The target is a bacterial DUF1214 domain-containing protein, possibly represented here by a single domain. Its site consists mostly of strands, flanked by loops, and mixes aromatic side chains with charged ones. The binder is a 117-residue nanobody, numbered sequentially rather than by an antibody scheme.

Target sequence: MALKMVGKGSQYAYATLAADGEPLDGAKNYRMRLPADAPAADFWSVTVYDPQTRSELQTGQPLPGRSSRDALVYNDDGSVDIVFGPDEPAQLATNWLQTVPGKGWFTLLRLYGPLEAWFDGTWKPGDVEAD

Starting nanobody: QVQLQESGGGLVQAGGSLRLSCAASGSTVRDIDVGWYRQAPGKQRELVAVIEGSFTFYADSVKGRFTISRDNAKNTVYLQMDSLRPEDTAVYYCNAFYFFEPPEDYWGQGTQVTVSS

Target Phe43 and Tyr112 lie against the nanobody's CDR2, with Arg69 nearby. Target Tyr12, Tyr49, Arg54, Phe106 and Leu108 meet CDR3, and Arg110 pairs with the binder's Asp33 in CDR1. Every structure and outcome here comes from prediction, and none from experiment. Each step modifies the baseline, the best design so far. Substituted residues always belong to the binder, and their contact partners to the target.

The first step is p.Phe57Leu + p.Asp105Tyr. Phe57, in CDR2, rests on target Phe43 and Arg69, while Asp105, in CDR3, forms a salt bridge with Arg110. The pair is disfavored by the calculation. The variant cannot be placed reliably, so its contacts are unknown. Removing an aromatic ring and a charge together may cost too much.

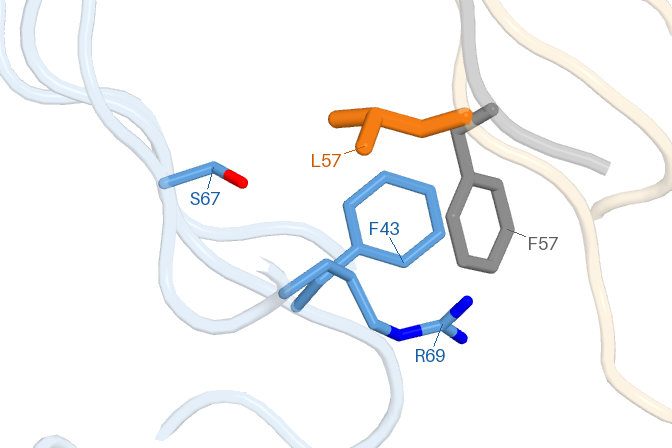
The site of p.Phe57Leu with target Phe43, Ser67 and Arg69; in all close-ups the old side chain is gray, the new one orange and the target blue. These views use one predicted model apiece and draw its polar contacts as dashes; the discussion ignores those that don't recur across predictions.

Next, p.Phe99Tyr + p.Pro103Tyr alters CDR3, where Phe99 contacts target Tyr49 and Phe106, and Pro103 lies against Tyr12 and Tyr14, hydrogen-bonding to Tyr12 through its backbone. The change is predicted to be harmless but brings no gain, and the baseline stays. Tyr99 meets Tyr49 and Leu108 and hydrogen-bonds to the Arg54 backbone, whereas Tyr103 only grazes Tyr14. Gains and losses may cancel.

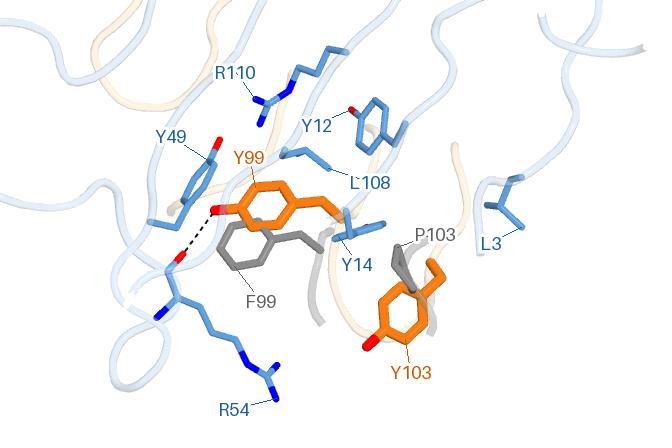
The substitutions p.Phe99Tyr + p.Pro103Tyr, with target Tyr12, Tyr14, Tyr49, Arg54 and Leu108.

In p.Arg30Leu + p.Phe57Leu, a CDR1 arginine with no stable contact is replaced along with the ring on target Phe43 and Arg69. The modelled interface deteriorates. Leu30 finds no partner, and Leu57 keeps both neighbors and adds Ser67, although CDR3 loses contacts with Tyr12, Tyr14 and Leu108. Leucine may be a poor stand-in for a flat ring beside phenylalanine and arginine, but its effect is not isolated.

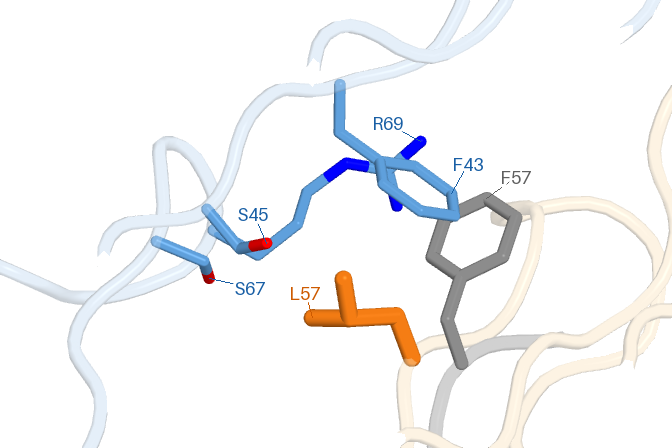
The substitution p.Phe57Leu, with target Phe43, Ser67 and Arg69.

The step p.Phe57Tyr + p.Phe99Val adds a hydroxyl to that same ring and shrinks the side chain on target Tyr49 and Phe106. By the model, this design is more likely to bind, and it becomes the baseline. Both new residues keep their predecessors' partners, and binder Glu52 gains a salt bridge with Arg110. Position 99 apparently needs no ring, though neither substitution can be credited alone.

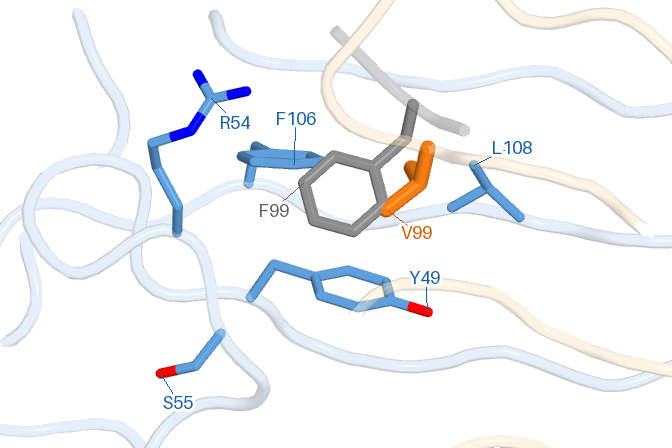
The substitution p.Phe99Val, with target Tyr49, Arg54 and Phe106.

With p.Tyr57Phe + p.Asp105Asn, the ring on target Phe43 and Arg69 loses its hydroxyl, and Asp105, now only brushing Lys8, Gly9 and Ser10, loses its charge. The predicted effect is negative. Phe57 retains both contacts, and Asn105 is marginally in reach of Ser10 and Arg110. An acid may be useful near these basic residues even without a stable salt bridge, or the hydroxyl may matter.

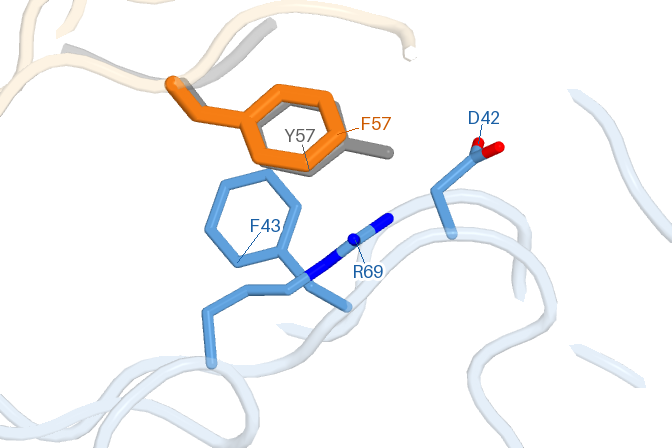
The substitution p.Tyr57Phe, with target Asp42, Phe43 and Arg69.

The same reversion appears in p.Tyr57Phe + p.Tyr98Pro, beside a CDR3 tyrosine that has no lasting contact with the target. The calculation disfavors the pair. Phe57 still touches Phe43 and Arg69, and Pro98 has no steady partner, so contacts do not explain the result. Proline could distort the loop's backbone, though the missing hydroxyl is common to this step and the previous one.

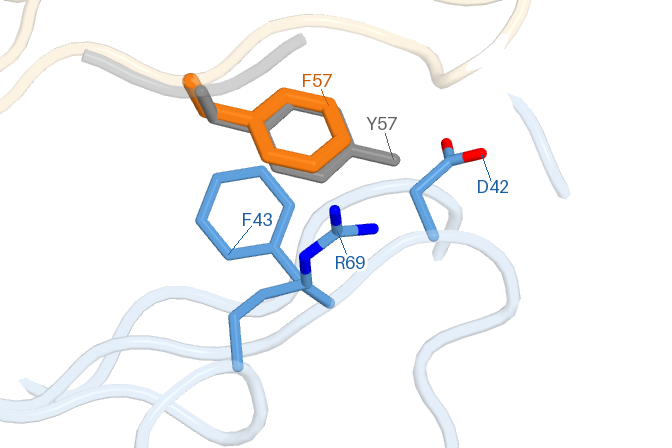
The substitution p.Tyr57Phe beside target Asp42, Phe43 and Arg69.

In p.Tyr57Leu + p.Asn95Asp, the ring on target Phe43 and Arg69 is removed, and a charge is placed at the base of CDR3, where Asn95 no longer has a steady partner. This is predicted to be very harmful. Leu57 reaches only Phe43, and Asp95 makes no stable contact. Binder Glu52 also loses its packing on Tyr112, and Phe55 leaves Phe43, suggesting that the ring helps seat CDR2. An unpaired charge could add to the cost.

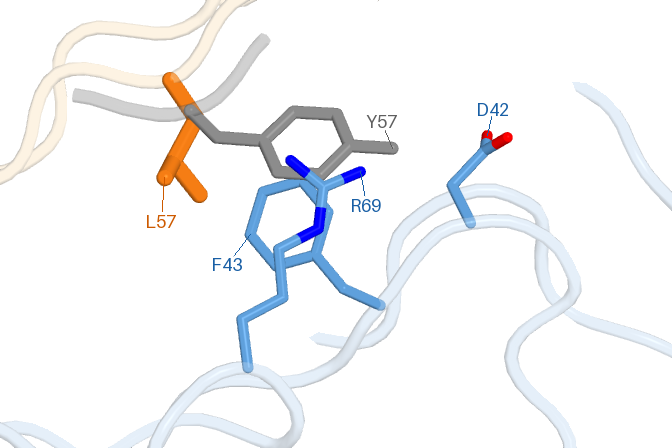
The substitution p.Tyr57Leu, with target Asp42, Phe43 and Arg69.

Two CDR3 rings change in p.Phe97His + p.Phe100Leu. Phe97 spans target Tyr12, Leu108 and Arg110. In this baseline, Phe100 lies against Tyr49, Arg54, Ser55 and Phe106, with a backbone hydrogen bond to Arg54. The model makes the variant less likely to bind. His97 loses Leu108 and Leu100 merely skims Arg54, so reduced nonpolar packing is a plausible cause.

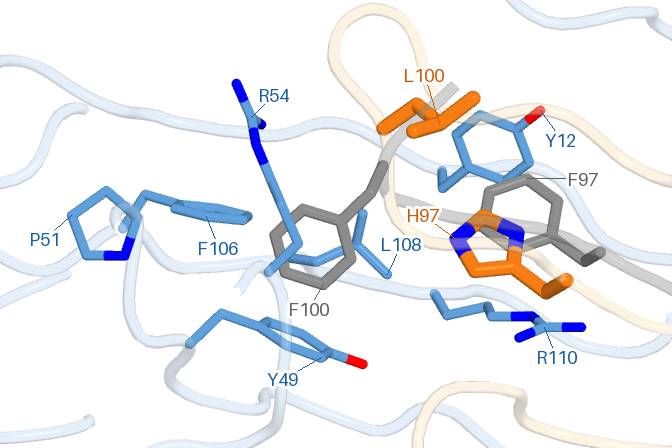
The substitutions p.Phe97His + p.Phe100Leu, with target Tyr12, Tyr49, Arg54, Phe106, Leu108 and Arg110.

The step p.Phe55Tyr + p.Phe97Tyr adds hydroxyls to the CDR2 ring on target Phe43 and the CDR3 ring on Tyr12, Leu108 and Arg110. The modelled interface deteriorates. Tyr55 keeps Phe43 and hydrogen-bonds to Ser67, while Tyr97 bonds to Ser10 but loses Leu108. The new bonds may not repay the lost packing and the cost of taking polar groups out of water.

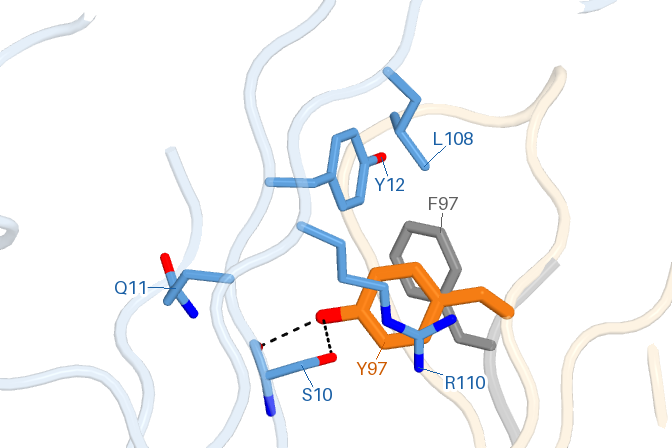
The substitution p.Phe97Tyr, with target Ser10, Tyr12, Leu108 and Arg110.

Next comes p.Tyr57Ala + p.Phe100Tyr, affecting the ring on target Phe43 and Arg69 and the ring among Tyr49, Arg54, Ser55 and Phe106. The predicted effect is strongly negative. Ala57 touches only Phe43, Tyr100 hardly reaches Arg54, and the salt bridges from binder Glu52 to Arg110 and Asp60 to Arg69 disappear. Both CDR2 and CDR3 probably lose support.

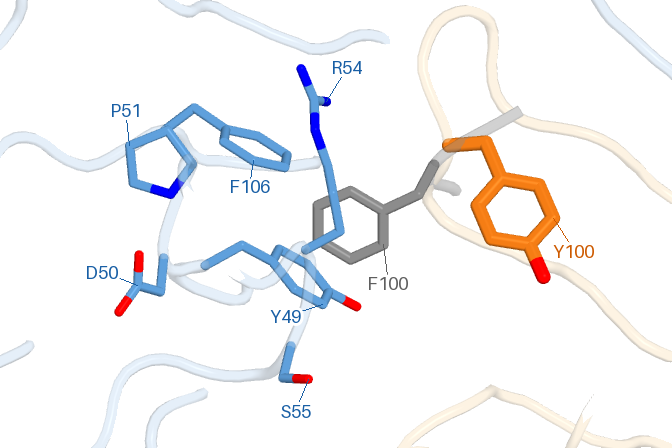
The substitution p.Phe100Tyr, with target Tyr49, Arg54, Ser55 and Phe106.

In p.Asp33Glu + p.Phe100Tyr, that change at Phe100 accompanies a lengthening of the CDR1 acid paired with target Arg110. The calculation strongly disfavors the result. Glu33 keeps the salt bridge and adds contacts with Tyr112, but Tyr100 again gives up nearly all its packing. The nanobody shifts, losing contacts with Phe43 and bringing its Glu52 near target Glu56. The longer acid may displace it, or the hydroxyl may not fit around Tyr49.

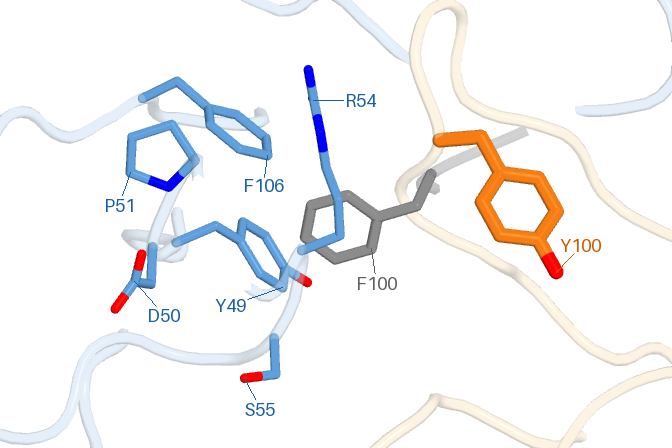
The substitution p.Phe100Tyr beside target Tyr49, Arg54, Ser55 and Phe106.

The step p.Val99Leu + p.Asp105Glu lengthens two CDR3 residues, the valine on target Tyr49 and Phe106 and the aspartate brushing Lys8, Gly9 and Ser10. The modelled interface improves, and both substitutions enter the baseline. Leu99 keeps its aromatic partners and adds a backbone hydrogen bond to Arg54, while Glu105 only grazes Ser10 and Arg110. Leucine may fill the space better, although the pair is not separated. The gain comes despite lost salt bridges at binder Glu52 and Asp60.

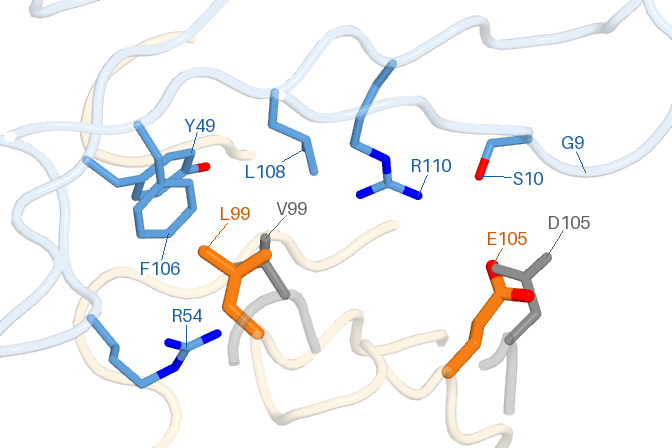
The substitutions p.Val99Leu + p.Asp105Glu, with target Ser10, Tyr49, Arg54, Phe106 and Arg110.

With p.Phe97Val + p.Leu99Val, valine replaces the ring on target Tyr12, Leu108 and Arg110 and the leucine that contacts Tyr49, Phe106 and Arg54. The pair is predicted to be harmful. Val97 loses Leu108, and Val99 touches the same three residues as before but lacks the backbone bond. Both side chains may be too short for a close fit.

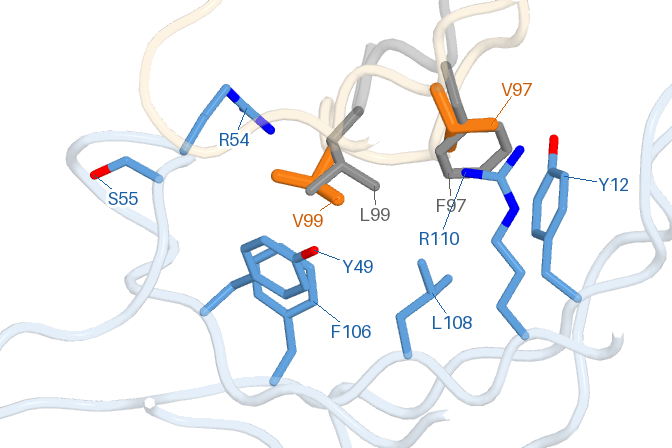
The substitutions p.Phe97Val + p.Leu99Val, with target Tyr12, Tyr49, Arg54, Phe106, Leu108 and Arg110.

In p.Phe97Val + p.Pro103Ile, the same ring is replaced along with the proline on target Tyr12 and Tyr14. By the model, this variant is much less likely to bind. Val97 again misses Leu108, while Ile103 keeps both tyrosines. Contacts alone do not explain so large a decline. Losing proline's rigidity might compound the loss of the ring, although tyrosine at 103 was tolerated in an earlier pairing.

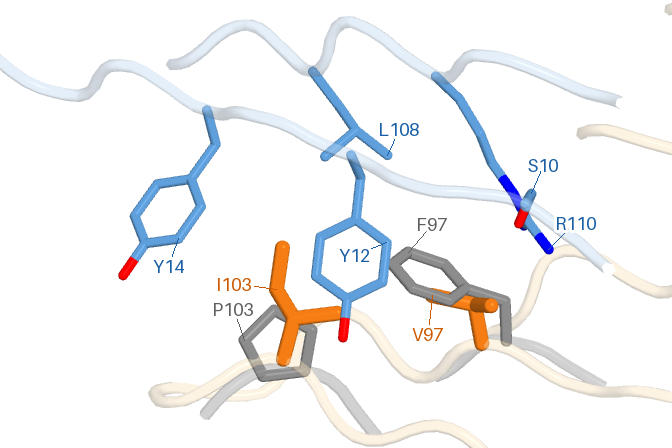
The substitutions p.Phe97Val + p.Pro103Ile, with target Tyr12, Tyr14, Leu108 and Arg110.

The step p.Phe55Met + p.Leu99Tyr replaces the CDR2 ring, now on target Phe43 and Ser67, and the leucine that meets Tyr49, Phe106 and Arg54. The predicted effect is negative. Met55 retains only Phe43, Tyr99 loses Phe106 and the backbone bond, and the nanobody shifts. Since Tyr99 appeared earlier in a neutral pair, it may simply fit less well than leucine, or methionine may be responsible.

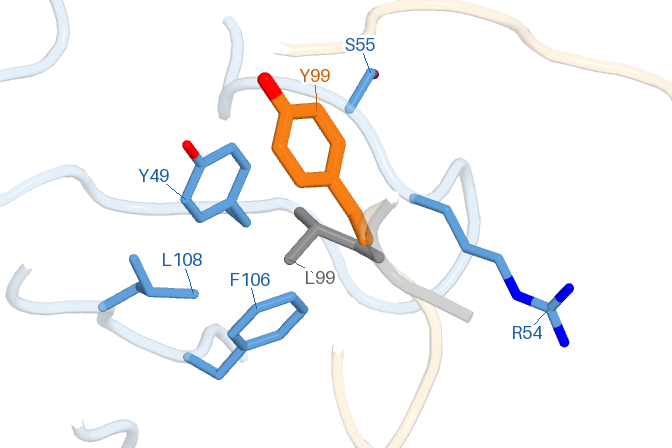
The substitution p.Leu99Tyr, with target Tyr49, Arg54 and Phe106.

The best design carries p.Phe57Tyr + p.Phe99Leu + p.Asp105Glu. The calculation strongly favors it over the starting nanobody, though its interface is predicted with only moderate confidence.

Final nanobody: QVQLQESGGGLVQAGGSLRLSCAASGSTVRDIDVGWYRQAPGKQRELVAVIEGSFTYYADSVKGRFTISRDNAKNTVYLQMDSLRPEDTAVYYCNAFYLFEPPEEYWGQGTQVTVSS

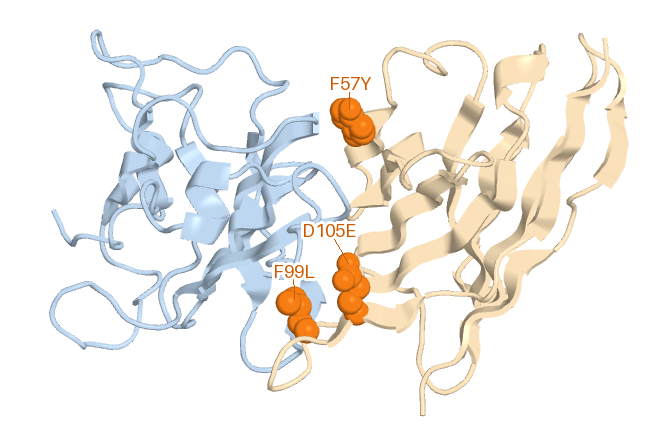
The final complex, with the target pale blue, the binder pale orange and side chains that differ from the start as orange spheres.

The predictions favor a binder that covers this target's aromatic patches and supplies an acid to Arg110, with the caveat that every substitution was tested in a pair. In CDR2, they favor tyrosine at 57 against target Phe43 and Arg69, and phenylalanine at 55, while Val50 and Glu52 meet target Tyr112. In CDR3, they favor phenylalanine at 97 across Tyr12, Leu108 and Arg110, and a medium aliphatic side chain, preferably leucine, at 99 against Tyr49 and Phe106. Asp33 supplies the salt bridge, and an acid at 105 and proline at 103 appear worth keeping. So does Phe100, although it is not among the final design's main contacts. The predictions argue against nonaromatic residues at 57, smaller or more polar residues at 97, tyrosine at 100, and trading close nonpolar packing for extra hydrogen bonds.